# Changes to a minibinder against a Deinococcus OstA family protein

The target is an OstA family protein from Deinococcus.

Target sequence: MTRLRALLPTTLSLSAALALPTALADSVNCAGNLNSRTVRGDLQVRPGATCTVLNSRIEGDVELGRGARLVLRNSTVTGDVEGKEYAQASILGTLIQGDLSLERGQGGQLRNNRVRGDVEFEDNRGRMAFAANAVGGDLECAGNRWTYSFYNNSVSGRQQGQCVNWK

Starting binder sequence: DDSDYDKANIVRADPDNPDRYDTLVLYKNKATGEVEAKLKQVKPKPGKPLITKELIKRAIELFKNLPPEEFIDALEELLDEFD

In silico complex, binder last:
Amino acid sequence: MTRLRALLPTTLSLSAALALPTALADSVNCAGNLNSRTVRGDLQVRPGATCTVLNSRIEGDVELGRGARLVLRNSTVTGDVEGKEYAQASILGTLIQGDLSLERGQGGQLRNNRVRGDVEFEDNRGRMAFAANAVGGDLECAGNRWTYSFYNNSVSGRQQGQCVNWK
Amino acid sequence: DDSDYDKANIVRADPDNPDRYDTLVLYKNKATGEVEAKLKQVKPKPGKPLITKELIKRAIELFKNLPPEEFIDALEELLDEFD
């Protein structure tokens, strides 16, 4: 008659229960200039507007609205940068910790950036320059209808589609 | 990511059929400045190149003669002449 009373391991790796509540993210709708700012949430470029972001930190995603123009320089985005049916994207000297996806736009320039995730260019109609960027994930270019120029990029993952030959 | 060469690509797709495209790759030897070019064509139409011999010759000249920062801008200007 032997009944072992096993110690129940309670995995309570949890001091999280005592943490202060996380501050709510505050999205910004942008149609002007942000300089030396920290945005603790998403940045939405208003449809048809121009948003200029300099020397700033976006602690969320950046999304270009329909017909929007983005100038993003010397900044950090902790999430993704995404544009659909956008007008223009000019992204220079910027760290993007998520993905970069530009679809059905009218063109732009992407120079001296680091993208930790994937880069996707799909169905764009205007010219894009993609130079001196480091891509930590995959690079895919599909359905684009333009002349595209690339110069001295590095891609750690796979290169697919129209971009295959510049490794 | 260091190599013996600087590299540039130009991709020009058919606006009516983006599955058809030409890719030009330029290699510039960092030590000598010499440039080699390779053209690849996907689903080409005979006699209708998307990247012409004239564009290739002019792109090589720019790549030989300009530092990287100037090359990118000069190439964009050149591409405007072809579209």

Every structure here, and the effect of every change, is computed rather than measured.

## D6N and Y27R

In silico, the D6N/Y27R variant's affinity improves over the starting design. Binder position 6, on strand 1, only grazes target Y151 with either side chain, and position 27, on strand 2, has no lasting contact before or after. Binder K7 also stops resting against target K167, so the contacts don't explain the gain. Both changes go into the template, the best design so far and the basis for each new variant.

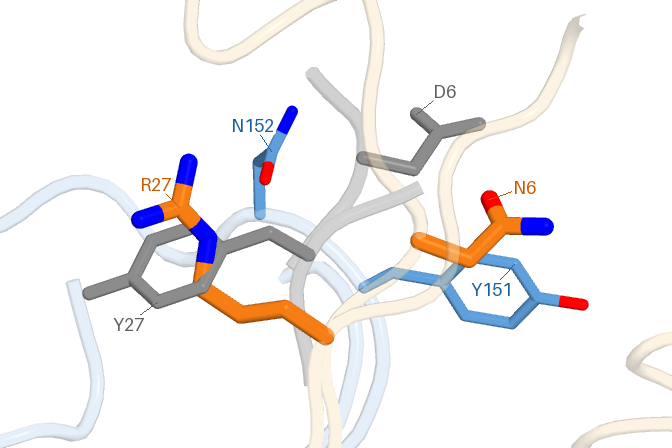
D6N and Y27R with target Y151 and N152, showing old side chains in gray, new ones in orange and target residues in blue. Here and below, any dashes link polar atoms that lie close in one sampled model; the text goes by what most predictions agree on, which may be fewer bonds.

## A13L and F82Y

Given A13L and F82Y, we would expect much weaker binding. In the template, A13 on strand 1 lies against target R145 and shares a backbone hydrogen bond with it, while F82 on helix 2 just brushes target W146. The variant cannot be placed reliably on the target. Leucine may crowd the strand pairing, though either change could be responsible.

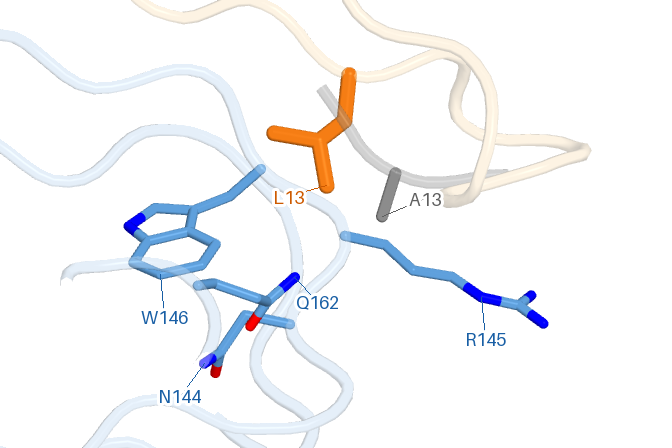
A13L with target N144, R145, W146 and Q162.

## I10H and I72V

With I10H and I72V, the predicted binding outlook is strongly negative. Binder I10 on strand 1 normally sits against target W146 and Y148, and I72 on helix 2 against target R111 and F150. No convincing complex emerges for the variant. Making one side chain polar and shortening the other plausibly weakens two hydrophobic contacts at once.

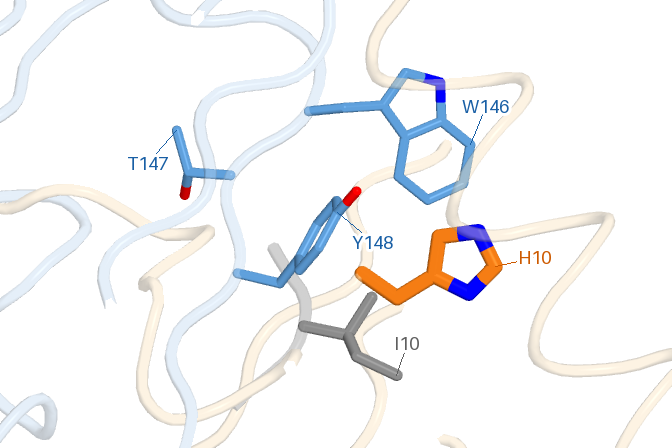
I10H, laid onto the template's pose, with target W146, T147 and Y148.

## V11D and I72Y

The computed affinity of the V11D/I72Y variant falls far below the template's. On strand 1, V11 pairs backbone to backbone with target T147 and touches both T147 and Q162. Aspartate loses that packing and pairs with S149 instead, while binder K7 loses its backbone bond to target Y151. Binder Y72 keeps target R111 but trades F150 for A131. Disturbed strand pairing looks a likely cause, but we can't assign it to one change.

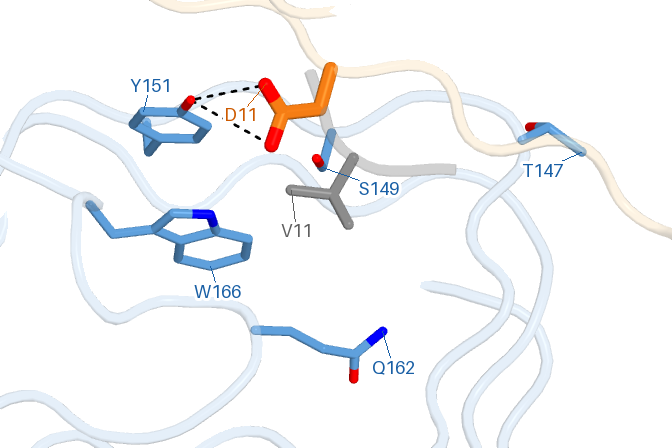
V11D with target T147, S149, Y151, Q162 and W166.

## R12F and I72G

With R12F and I72G, binding is expected to diminish. Binder position 12, on strand 1, moves from target W146 to T147, and glycine at 72 loses the isoleucine's packing, only skimming target R111 and Y151. Binder I10 and D83 also let go of W146. New contacts from binder P15 and P18 to target R145, and from binder E36 to target W166, apparently don't compensate.

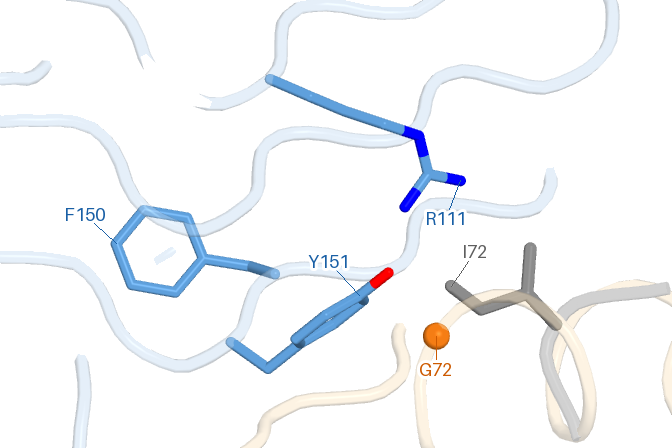
I72G with target R111, F150 and Y151.

## N9Q and V11Y

The modelled outlook for binding with N9Q and V11Y is negative. Both strand 1 positions keep their backbone bonds, to target S149 and T147, but little else. Gone are N9's additional hydrogen bonds to target S149 and N165, its packing against N165 and W166, and V11's packing against T147 and Q162. Binder P18 and Y21 also leave target G143 and Q162. Backbone pairing alone seems insufficient to preserve the fit.

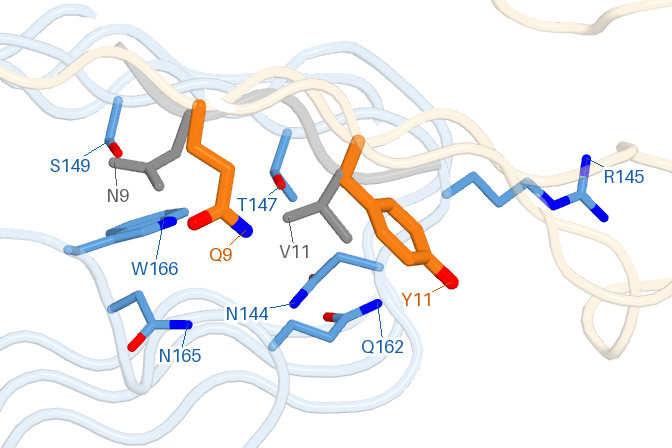
N9Q and V11Y with target T147, S149, Q162, N165 and W166.

## V11I and P68R

In silico, affinity declines sharply with V11I and P68R. Binder I11 pairs with target Y148 in place of T147, and its side chain meets W166. On helix 2, R68 keeps the proline's contact with target Y151 and adds N152. Losing a rigid proline or altering the strand pairing could be costly, but the contacts offer no clear explanation.

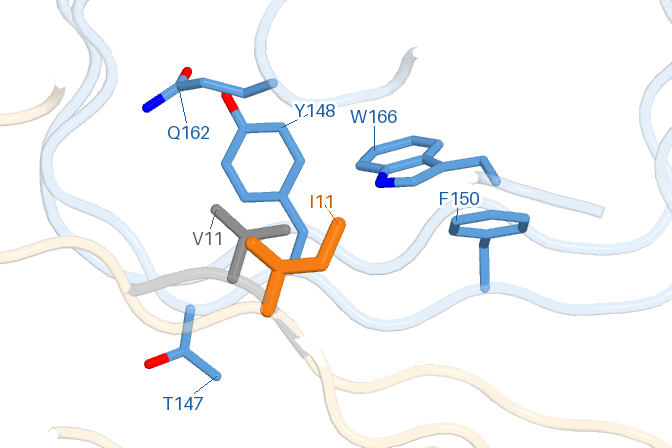
V11I with target T147, Y148, F150, Q162 and W166.

## K7Q

Given K7Q, we would expect essentially unaltered binding. This strand 1 residue keeps its backbone bond to target Y151, while its other hydrogen bond moves from the backbone of target K167 to that of N165. The positive charge therefore seems dispensable in this pose. With nothing gained, the template keeps K7.

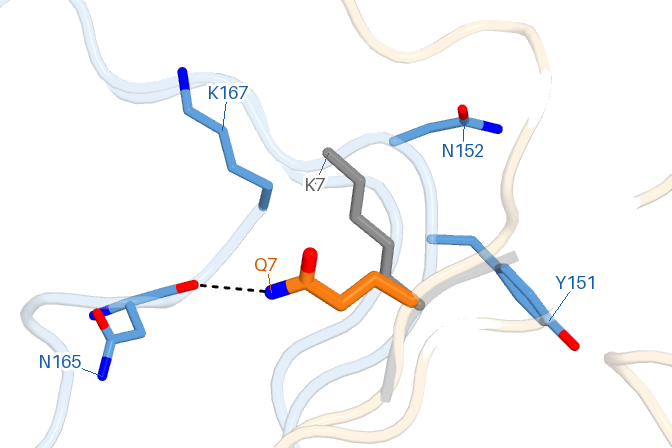
K7Q with target Y151, N152, N165 and K167.

## N9Q and V42I

For N9Q with V42I, the predicted binding outlook is neutral. Binder Q9 keeps the backbone pairing with target S149 and exchanges asparagine's other contacts for a hydrogen bond to the V164 backbone. Position 42 on strand 3, previously out of steady contact, now grazes target W166. Binder K7 gains hydrogen bonds to target N165 and W166, and binder T23 settles against W166.

Since N9Q is tolerated here, V11Y becomes the likelier cause of the earlier decline, unless V42I is compensating. Neither change is kept.

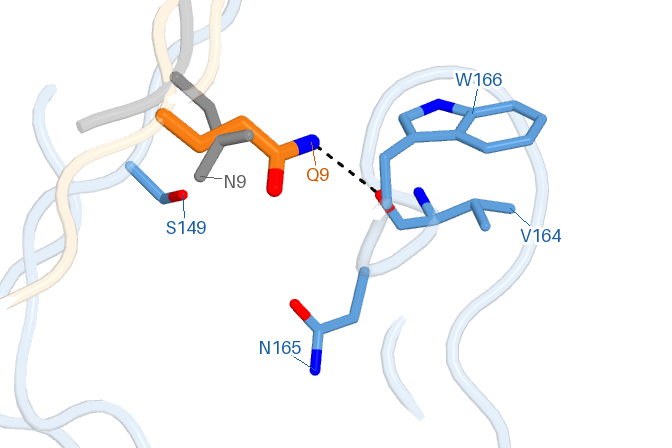
N9Q with target S149, V164, N165 and W166.

## Y21D and E69D

The Y21D/E69D variant's computed affinity declines relative to the template. Binder Y21 on strand 2 leans on target Q162, which the short aspartate hardly reaches. Position 69 on helix 2 makes no persistent contact either way. The lost ring is the simpler explanation, though aspartate can also be less favorable in a helix.

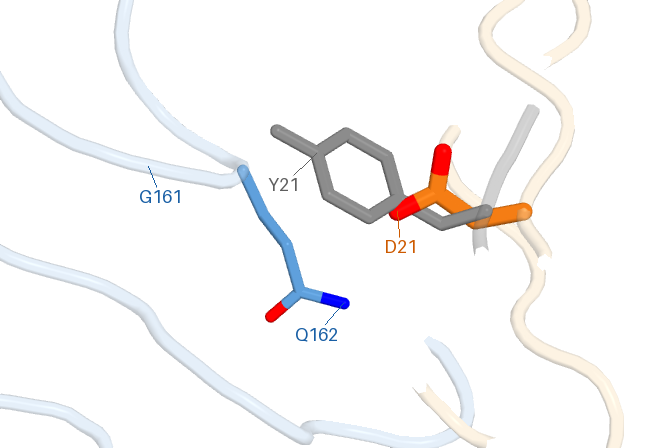
Y21D with target G161 and Q162.

## V25A and L55N

With V25A and L55N, expected binding is greatly diminished. In the template, V25 on strand 2 touches target N165, and L55 on helix 1 lies against target W146. The variant has no well-defined binding position. Both changes remove hydrophobic surface, which could hurt the interface, the binder's own fold, or both.

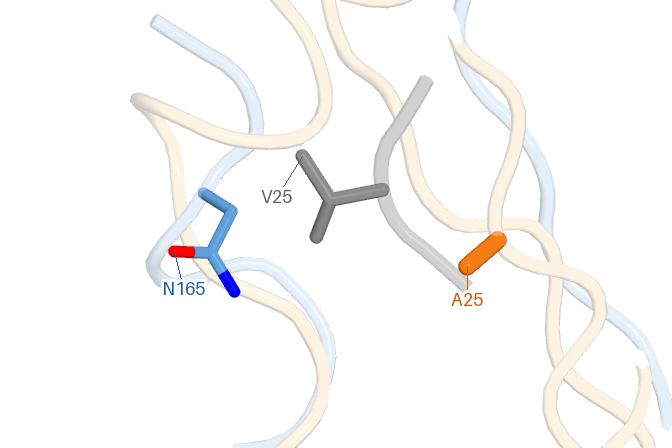
V25A, laid onto the template's pose, with target N165.

## K7L and Y21E

The modelled binding outlook for K7L and Y21E is very poor. Binder L7 keeps the backbone bond to target Y151 but loses the hydrogen bond to K167. Binder E21 hydrogen-bonds to target Q162 where tyrosine packed, and loop residue P18 leaves target G143. Both variants with an acid at 21 do worse, suggesting that the ring matters, although neither isolates it.

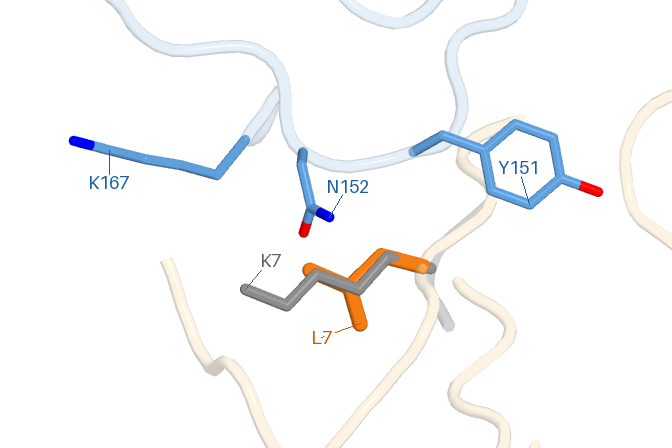
K7L with target Y151, N152 and K167.

## A8S and N9G

In silico, the A8S/N9G variant's affinity improves greatly over the template. Where binder A8 rested on target F150, S8 hydrogen-bonds to that residue's backbone and lies against Y151. G9 gives up asparagine's contacts with target S149, N165 and W166, and pairs with the F150 backbone.

The binder shifts on the target. Its K7 now pairs with target N152 instead of Y151, and N6 also bonds to and packs against N152, while I10 leaves target W146 and V11 loses its bond to T147. Strand 1 has in effect slipped by one residue. Glycine's flexibility and serine's hydroxyl may favor this register, but their contributions can't be separated. Both enter the template.

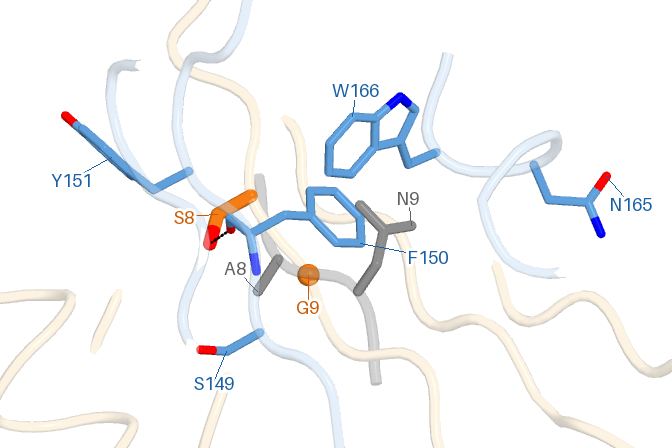
A8S and N9G with target S149, F150, Y151, N165 and W166.

## V25F

Given V25F, we would expect improved binding. Valine at this strand 2 position touches only target N165, whereas phenylalanine reaches F150, V164, N165 and W166. Binder V11, R12 and A13 gain packing against target Q162, T147 and R145 respectively, while binder T23 and K40 come off N165. This single change earns the credit, probably because the ring covers a largely hydrophobic patch that smaller side chains cannot span. F25 joins the template.

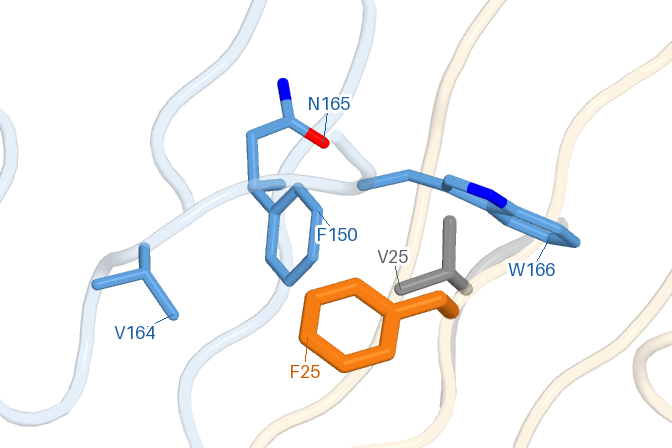
V25F with target F150, V164, N165 and W166.

## F71V

For F71V, the predicted binding outlook is strongly unfavorable. Binder F71 on helix 2 sits against target Y151, and with valine there the complex has no dependable arrangement. The ring may be needed both to meet Y151 and to support the helices around it, and a short, branched valine is poorly suited to either job.

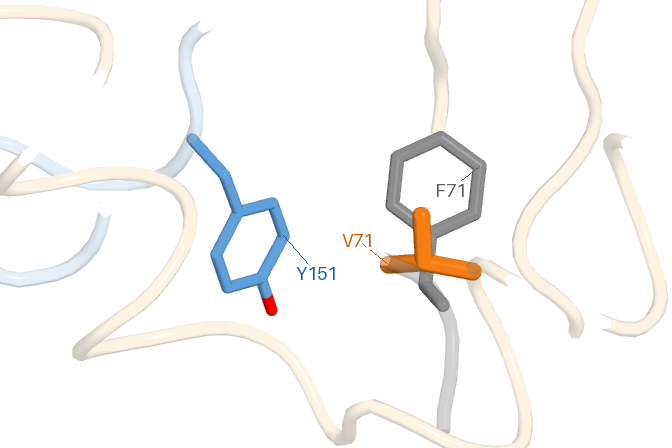
F71V, laid onto the template's pose, with target Y151.

## S8L and N17D

The S8L/N17D variant's computed affinity drops far below the template's. Binder L8 still touches target Y151 but loses serine's hydrogen bond to the F150 backbone, and binder R12 no longer packs against target T147. Loop position 17 goes from no regular contact to a glancing one with target R145. A bulky residue without a hydroxyl probably fits badly at 8, though N17D may contribute. Neither change is kept.

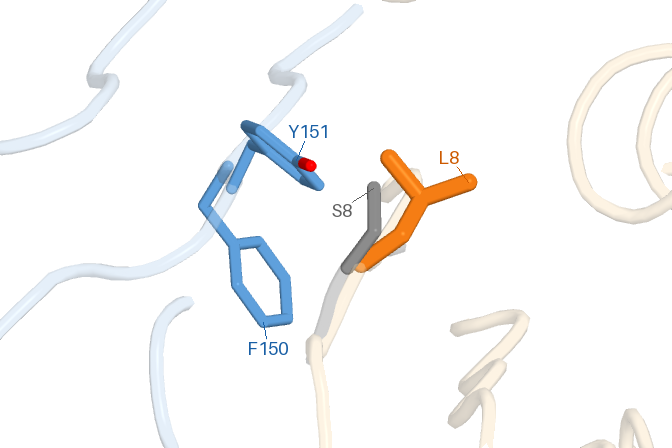
S8L with target F150 and Y151.

## The final design

The best design carries D6N, A8S, N9G, V25F and Y27R, and is predicted to bind far better than the start, with a confidently modelled interface.

Final sequence: DDSDYNKSGIVRADPDNPDRYDTLFLRKNKATGEVEAKLKQVKPKPGKPLITKELIKRAIELFKNLPPEEFIDALEELLDEFD

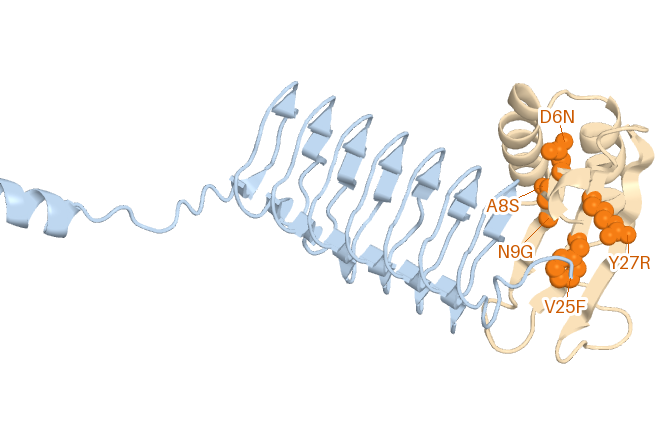
The whole final complex, with the target pale blue, the binder pale orange and side chains that differ from the start as orange spheres.

## What this target wants from a binder

The predictions favor a binder that pairs a strand with the target's backbone: binder K7, G9, V11 and A13 bond to target N152, F150, Y148 and W146 respectively. The preferred register comes with a small hydrogen-bonding serine at 8 and glycine at 9, alongside compact nonpolar residues at 11 and 13.

They also favor aromatic and hydrophobic packing around that strand. Binder F25 covers target F150, V164, N165 and W166, and binder Y21 meets target Q162. Binder F63, P68, F71 and I72 gather around target Y151. Single changes support the rings at 25 and 71 most directly. Acids on helix 2 form salt bridges, D73 with target R111 and both E76 and D80 with target R127, although no variant tests them.

The predictions argue against shrinking binder F71 to valine. More tentatively, because these changes came in pairs, they disfavor leucine at 8 or 13, replacing V11 or I72, acids at 21, and polar residues at 10 or 55.